Scientist: Which surface does this nanobody cover on its target, a TetR family transcriptional regulator from Pseudomonadota?

The target sequence is MARRAAPVLHRDNPDKEPLSGHVKVTPEDWLNVARDLLISEGVAGVKVLAISERLGVSRSSFYWYFKSRKHLLQALLDDWEARNTEPVLAHCRLPAENITWAVCNFFRCFVDPDLFDASLDFAVREWSRHDGSVRSRIDAADTQRLAAVTAMFAHHGYETYEAEARARILYFMQCGYHALEVREPMQARTARLEGYLLGFTGTEPDPVAVAAARSFAESRMPA

The starting binder is QVQLVESGGGLVQAGGSLRLSCAASGRTSSLFAIGWFRRAPGKEREFVATILRISEITFYTDSVKGRFTISRDHAKNTVSLQMNSLRPEDTAVYYCAAAKYFRGLFEPEGYPYWGQGTRVTVSA

Structure prediction before any mutation:
């Protein structure tokens, strides 16, 4: 039998009907629908019955994989960490000829939702306002991400306190784009790229790195 | 990038116990889960158990629930599989494996990193 198609997620097509037919539901399908509900309705909307109705299956198939709703929510937090923190750390560690290339490497993970899901990140931050253990996970993730960006600047010759300040400016600006849900055309965003890079680094941007970053970001635009 | 080394296999009588260990090294902070698969003679590899790196939530195949326990030893940076009440049908080569994502967590295809395997034989 062919492997089943992934369910259509609500945020991708809100009017689409639930998956049906010969498709066998997987544990990933449960997690994917949970993630969609977290983003669209918040943590209170992540209910086993609601997910099972979306998938067209009984609740019993859920309990083969997950002991409880709490178990699913913990797996969802782990999934969030894998999606949203490790790629930031990895991109900060990529080899870079100079600080312009390094900052451009950092930005690459944010233009690819398979590497960093901004909507999911925001949904977890909303959840954390009412759950201290989730708040601890968010705080730890921000600490790790900031430390990686700080190390990136330090590797390129910035003194300790300047590296920390520039890292915070860079990271908080990126979070601000996500929190404000800025939806400008990518051409408008890349038109500001030189100015942003000068502001973040305090040095004249390498024009080769700028051109490469602009080309990459514009190639990832939605049609 | 990630190396996995199993230990603890051997011969045991039915009803007995064994503890398998998996030492992980390399870029382990990028991992999502570490788990165990097994391959009985003439069969394909099958999922046994897995543990998530951060939350330490565990998942088990039905035939081992209540008999096997997967756990993490932070002091030794190892993942262990405690196998109690062993049966002859548990006889297999046991493989430690590591995954980067939840996708495919219950299938061999979801695990890009594998150990060499450790043999467990359960005699009647």
């Amino acid at each position: 039998m062919a492997r089943r198609a992934a369910p259509v997620l609500h945020r991708d097509n809100p009017d689409k009907e639930p998956l049906s037919g010969h498709v066998k539901v997987t544990p990933e399908d449960w997690l994917n629908v949970a993630r969609d509900l977290l983003i669209s309705e918040g943590v209170a909307g992540v209910k086993v019955l609601a997910i099972s109705e979306r998938l067209g299956v009984s609740r019993s198939s859920f309990y083969w994989y997950f002991k409880s709703r709490k178990h699913l929510l913990q797996a969802l937090l782990d999934d969030w960490e894998a999606r949203n923190t490790e790629p930031v750390l990895a991109h900060c560690r990529l080899p870079a000829e100079n600080i312009t290339w390094a900052v451009c490497n950092f930005f690459r993970c944010f233009v690819d939702p398979d590497l960093f899901d901004a909507s999911l990140d925001f949904a977890v931050r909303e959840w954390s306002r009412h759950d201290g253990s989730v708040r601890s996970r968010i705080d730890a993730a921000d600490t790790q991400r900031l430390a990686a960006v700080t190390a990136m600047f330090a590797h390129h010759g910035y003194e300790t306190y300047e590296a920390e300040a520039r890292a915070r400016i860079l990271y908080f600006m990126q979070c601000g784009y996500h929190a404000l849900e800025v939806r400008e055309p990518m051409q408008a965003r890349t038109a500001r790229l030189e100015g942003y890079l000068l502001g973040f680094t305090g040095t004249e941007p390498d024009p080769v790195a700028v051109a490469a970053a602009r080309s990459f970001a514009e190639s990832r635009m939605p049609a | 990038q990630v190396q996995l080394v199993e230990s603890g296999g051997g011969l045991v009588q039915a009803g007995g116990s064994l503890r398998l260990s998996c030492a992980a090294s390399g870029r382990t902070s990028s991992l999502f889960a570490i788990g165990w698969f097994r391959r009985a003679p003439g069969k394909e590899r099958e999922f046994v158990a897995t543990i998530l790196r951060i939350s330490e939530i565990t998942f088990y195949t039905d035939s081992v629930k209540g008999r096997f326990t997967i756990s993490r030893d932070h002091a030794k940076n190892t993942v262990s599989l405690q196998m109690n009440s062993l049966r002859p049908e548990d006889t297999a080569v046991y493989y430690c494996a590591a995954a980067k994502y939840f996708r495919g967590l219950f299938e061999p295809e979801g695990y890009p990193y594998w150990g060499q395997g450790t043999r467990v034989t359960v005699s009647a």

Colleague: A mostly helical one. On the target, Pro27, Leu31, Tyr65 and Phe66 offer nonpolar surface, while Glu28, Asp78 and Glu81 add negative charge. The binder's CDR3 lies around Pro27 and Glu28, its CDR2 follows the helix carrying Asp78, and its CDR1 reaches Ala82 and Arg93. All structures and binding effects here are computed rather than measured. Numbering is sequential along each chain, with no antibody scheme.

Scientist: For the first step, does p.Arg53Tyr strengthen binding to the target?

Colleague: No, predicted binding stays about the same. Neither side chain at this CDR2 position makes a lasting target contact. Neighboring Ile54 loses touch with target Glu81, at no evident cost. The starting design stays.

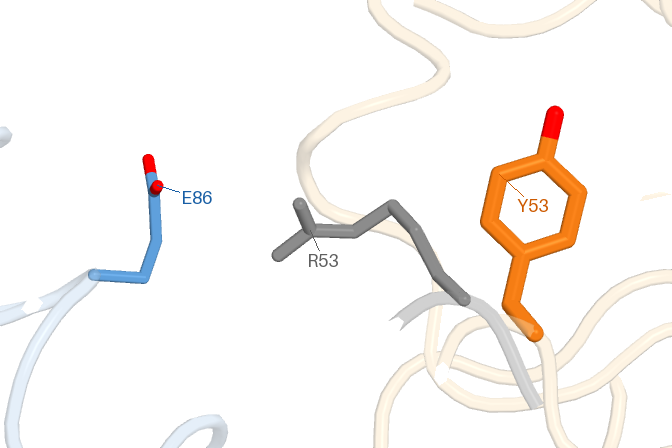
The p.Arg53Tyr site with target Glu86, showing the old side chain in gray, the new one in orange and the target residue in blue. Here and below, any dashes link polar atoms that lie close in one sampled model; only those that persist from model to model count as bonds in the text.

Scientist: What happens if we go with p.Ser29Asn + p.Ile54Asn + p.Gly104Lys?

Colleague: Binding is predicted to weaken, so these are dropped. Beforehand, Ser29 in CDR1 has no steady partner, Ile54 in CDR2 rests against target Glu81 and Arg137, and the backbone of Gly104 in CDR3 hydrogen-bonds to target Glu28. The variant cannot be placed reliably. Polar asparagine may lose isoleucine's packing, but any of the three could be responsible.

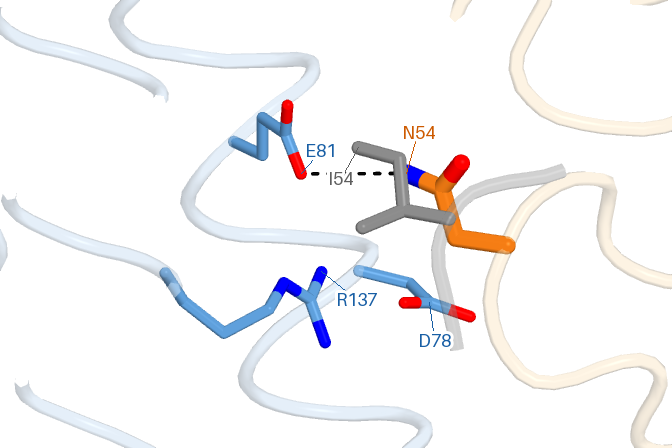
The p.Ile54Asn site with target Asp78, Glu81 and Arg137.

Scientist: I'm thinking about p.Ser29Leu. Worth it?

Colleague: Probably not; binding is predicted to fall sharply. The serine has no persistent target contact and the leucine variant has no dependable pose, so the contacts don't explain the loss. Serine stays.

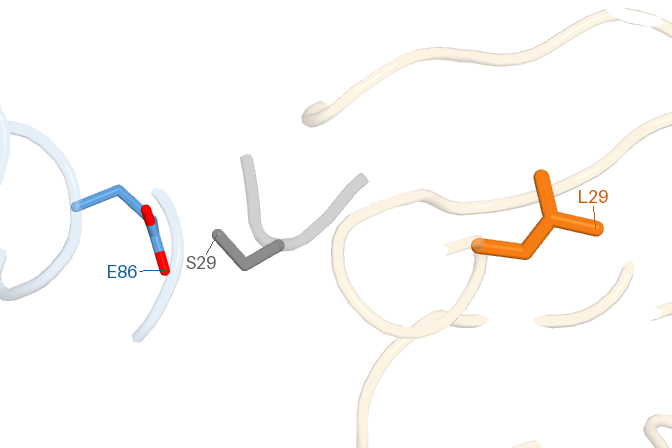
The p.Ser29Leu variant laid onto the earlier design's pose, with target Glu86.

Scientist: Is p.Arg53Lys likely to make the binder stickier?

Colleague: No, it is predicted to be less sticky, and its placement becomes uncertain. Lysine keeps the charge yet does worse, whereas tyrosine removes it and is tolerated. With no steady contact from arginine, the reason is unclear. The starting design is still the best design so far.

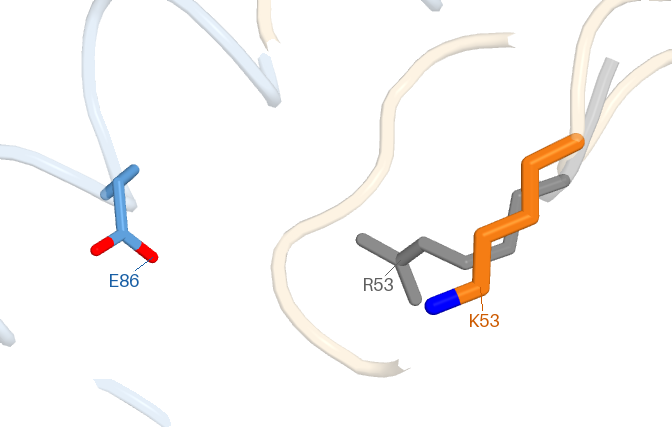
The p.Arg53Lys site with target Glu86.

Scientist: Would p.Phe106Leu be a step backward?

Colleague: No, the prediction is a large step forward. Leucine at this CDR3 position sits against target Pro27 and Tyr65, just as phenylalanine does, and binder Phe59 now reaches Pro27 too. A smaller hydrophobic side chain may let both residues settle more closely onto that patch. This becomes the best design so far.

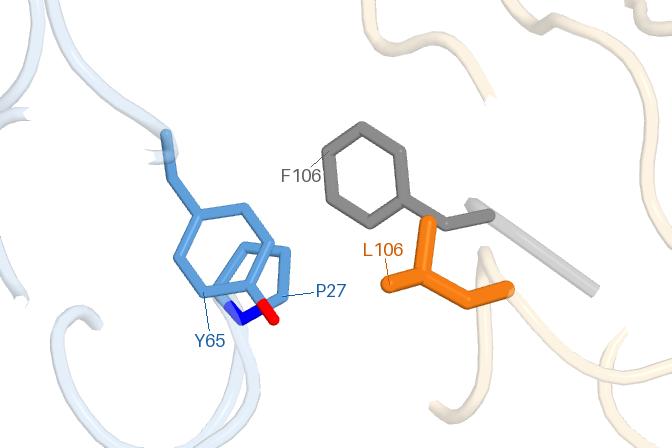
The p.Phe106Leu site with target Pro27 and Tyr65.

Scientist: Does adding p.Ile54Trp + p.Ser55Lys + p.Leu105Lys strengthen binding?

Colleague: No, modelled binding gets much weaker, and no convincing pose emerges. Before the change, binder Ile54 meets target Glu81 and Arg137, while binder Ser55 touches Gln74 and hydrogen-bonds to Asp78 through both backbone and side chain. Leu105 in CDR3 has no regular partner. Bulkier residues could disrupt that CDR2 arrangement, though the three effects can't be separated. None is kept.

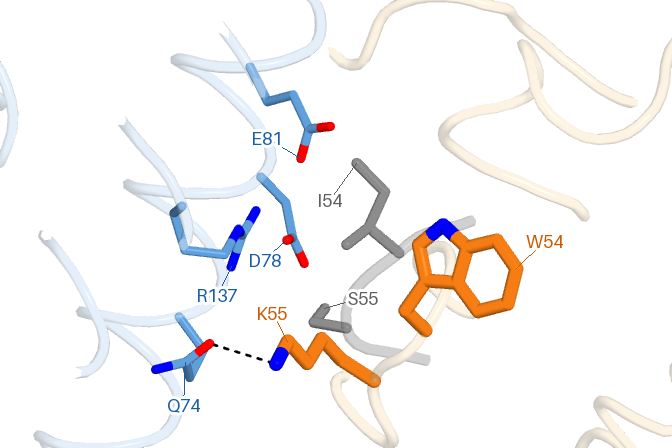
The p.Ile54Trp + p.Ser55Lys sites with target Gln74, Asp78, Glu81 and Arg137.

Scientist: What happens to binding with p.Phe32His?

Colleague: It is predicted to get much weaker. Phe32 in CDR1 lies against target Asp78, Asp79 and Ala82, and with histidine the binder has no reliable placement. Although two of those partners are acidic, the position may need nonpolar packing that a polar ring supplies poorly. Histidine is dropped.

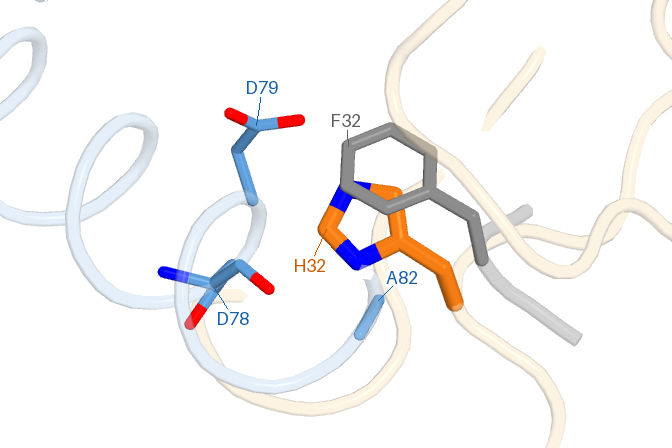
The p.Phe32His site with target Asp78, Asp79 and Ala82.

Scientist: How about p.Arg27Glu? Is it worth making?

Colleague: Probably not; a large loss is predicted. Arg27 in CDR1 sits near target Arg93, so reversing its charge might seem to turn repulsion into attraction. Yet the variant finds no trustworthy pose. Perhaps added negative charge suits this broadly acidic site poorly, whatever the nearest neighbor is. Arginine stays.

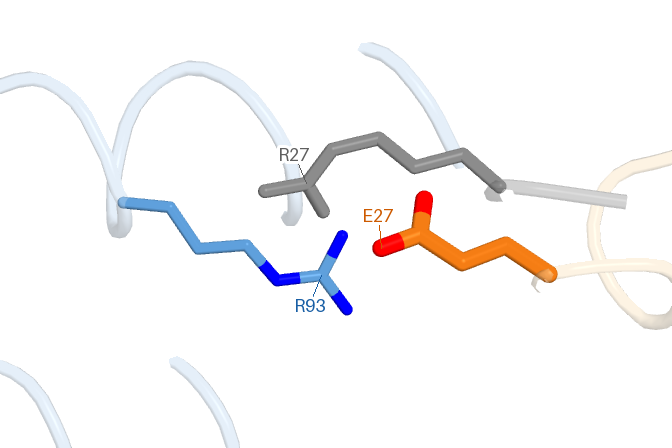
The p.Arg27Glu site with target Arg93.

Scientist: Is p.Phe32Leu likely to make the binder stickier?

Colleague: Yes, it is predicted to be stickier. Leucine keeps the contact with target Asp78 and gives up those with Asp79 and Ala82, so touching more residues isn't necessarily better. Set beside histidine, it suggests that this position favors a nonpolar side chain and doesn't need a ring. Leu32 joins Leu106 in the best design so far.

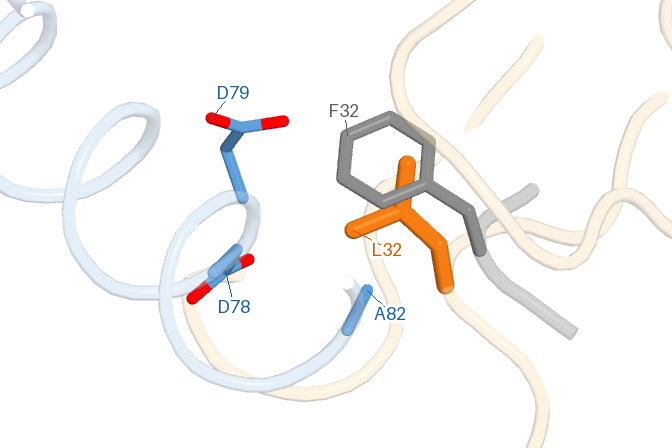
The p.Phe32Leu site with target Asp78, Asp79 and Ala82.

Scientist: Would p.Arg27Lys + p.Ser30Pro + p.Gly104Ala set the binder back?

Colleague: No, the prediction is more like standing still. In CDR1, Lys27 loses arginine's packing against target Arg93 along with the close approach of like charges, and Pro30 touches target Glu86 as serine does. In CDR3, Ala104 preserves the backbone hydrogen bond to target Glu28, and the Phe102 backbone gains one to target Asp79. These changes may cancel or may each matter little. They aren't carried forward.

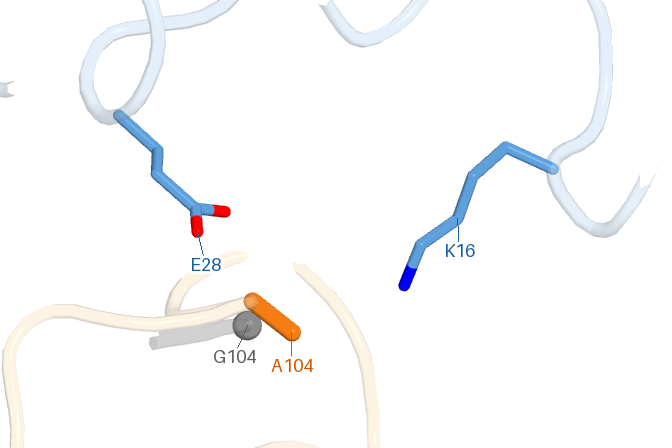
The p.Gly104Ala site with target Lys16 and Glu28.

Scientist: Does p.Ser29Lys + p.Tyr101Gly + p.Phe102Tyr strengthen binding?

Colleague: No, computed binding is far weaker, and the binder sits differently. Its Phe102 normally nestles against target Pro27, Glu28, Leu31 and Asp79, but Tyr102 lands on Pro87, Ala90 and His91. Binder position 101 loses its contact with target Ala82, and position 29 no longer grazes target Gln144. The added hydroxyl or a more flexible glycine could unsettle CDR3, but replacing Ser29 may contribute too. All three are dropped.

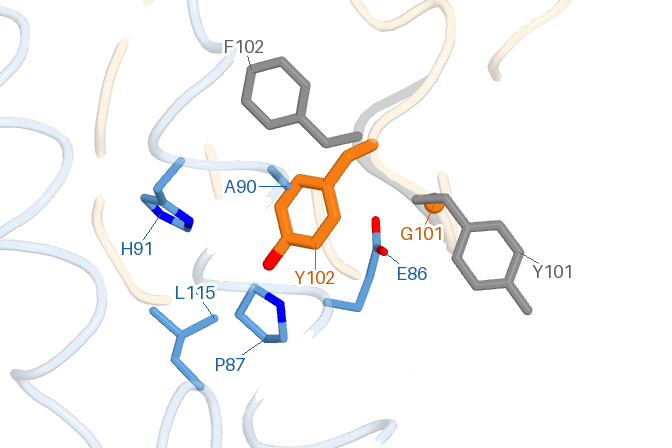
The p.Phe102Tyr + p.Tyr101Gly sites, with the old binder laid onto the new pose, and target Glu86, Pro87, Ala90, His91 and Leu115.

Scientist: What happens if we go with p.Ile57Val + p.Tyr101Ser + p.Arg103Lys?

Colleague: Predicted binding improves. In CDR2, Val57 keeps target His71 but lets go of Gln74 and Ala75. In CDR3, Ser101 gives up target Ala82, while Lys103 rests against target Glu28, which arginine only brushes. Elsewhere, binder Ile54 picks up target Glu81, binder Phe102 trades Pro27 for Ala75, and binder Glu107 loses a salt bridge to target Lys16. Smaller side chains may let the loops seat better, though no single substitution can take the credit. All three enter the best design so far.

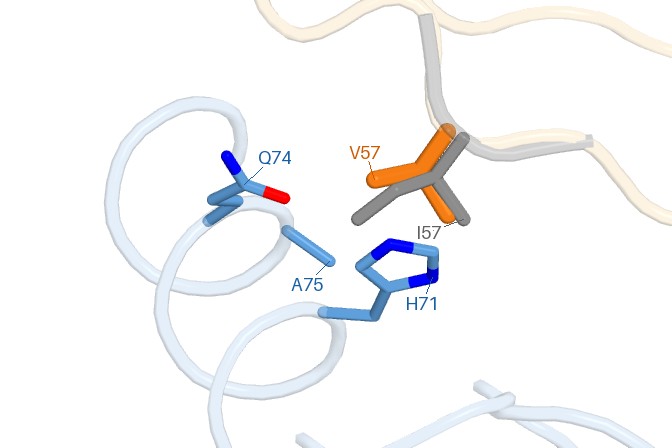
The p.Ile57Val site with target His71, Gln74 and Ala75.

Scientist: I'm considering p.Phe102Lys. Worth it?

Colleague: Probably not; binding is expected to drop steeply. The ring lies among target Glu28, Leu31, Ala75 and Asp79, and the lysine variant can't be positioned with confidence. The acids might look inviting for a positive charge, but a flexible, charged chain probably can't replace a broad hydrophobic face against Leu31 and Ala75. Phenylalanine stays.

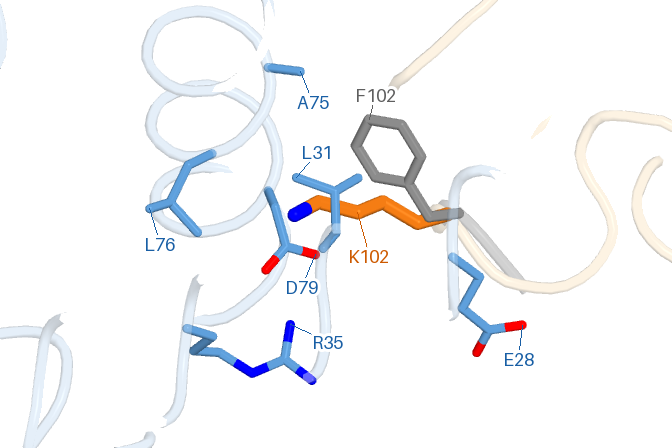
The p.Phe102Lys variant laid onto the earlier design's pose, with target Glu28, Leu31, Arg35, Ala75, Leu76 and Asp79.

Scientist: Is p.Thr58Glu likely to make it stickier?

Colleague: No, predicted binding is about unchanged. Either residue at this CDR2 position only skims target Tyr65, which may be why the charge is tolerated. The binder's framework Lys65 gains a contact with target Trp64 without clear benefit, so threonine remains.

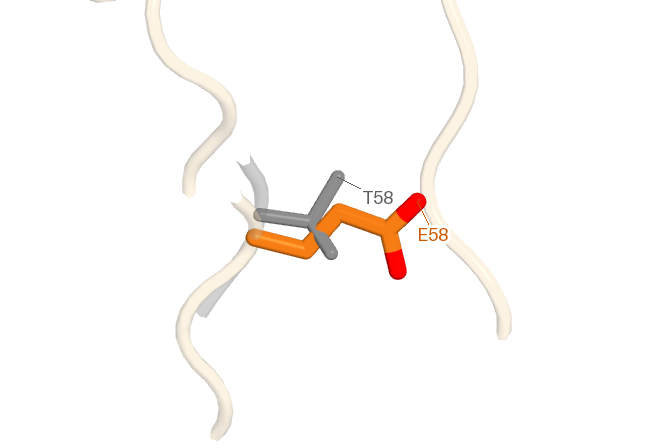
The p.Thr58Glu site, with no target residue close enough to be drawn.

Scientist: Would p.Leu32Arg + p.Leu52Lys + p.Ser55Thr be a step backward?

Colleague: Yes, predicted binding worsens greatly, leaving no credible pose. All three original residues meet target Asp78: Leu32 and Leu52 by packing, Ser55 by hydrogen bonds. Leu52, in CDR2, also touches target Ala75. Long charged chains and threonine's extra methyl group may spoil that fit despite the attraction of opposite charges, though the blame can't be apportioned. None is kept.

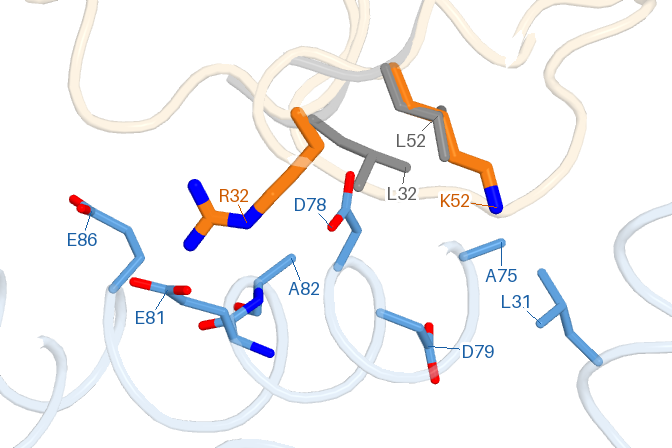
The p.Leu32Arg + p.Leu52Lys sites, with the variant laid onto the earlier design's pose, and target Leu31, Ala75, Asp78, Asp79, Glu81, Ala82 and Glu86.

Scientist: Which design comes out best overall?

Colleague: The one carrying p.Phe32Leu + p.Ile57Val + p.Tyr101Ser + p.Arg103Lys + p.Phe106Leu. It is predicted to bind far better than the start, with a confidently modelled interface.

Its sequence is QVQLVESGGGLVQAGGSLRLSCAASGRTSSLLAIGWFRRAPGKEREFVATILRISEVTFYTDSVKGRFTISRDHAKNTVSLQMNSLRPEDTAVYYCAAAKSFKGLLEPEGYPYWGQGTRVTVSA

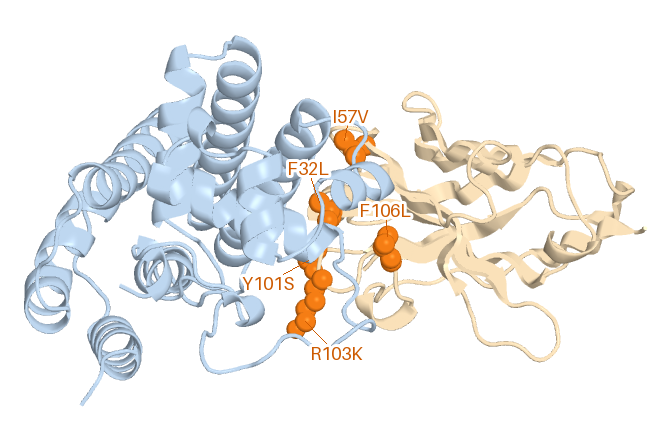
The whole final complex, with the target in pale blue, the binder in pale orange and side chains that differ from the start as orange spheres.

Scientist: So what does this target want from a binder?

Colleague: The predictions favor nonpolar packing of the proper size, even beside acidic residues. Leucine does better than phenylalanine at binder position 106, which shares target Pro27 and Tyr65 with binder Phe59, and at position 32, against target Asp78. Binder Leu52 and the small, hydrogen-bonding Ser55 complete the surroundings of Asp78, with Ile54 and Val57 adding aliphatic contacts along that helix. Position 102 favors keeping phenylalanine against target Leu31 and Ala75, while neighboring Lys103 meets target Glu28. Val57, Ser101 and Lys103 are supported only as a group, and positions 52, 54 and 55 are never varied alone.

The predictions argue against putting polar or charged side chains at the packing positions, especially 32 and 102, just because acids are nearby, and against reversing the charge of binder Arg27. They also favor caution at binder Ser29 and Arg53, where a substitution can be costly even with little or no target contact to lose.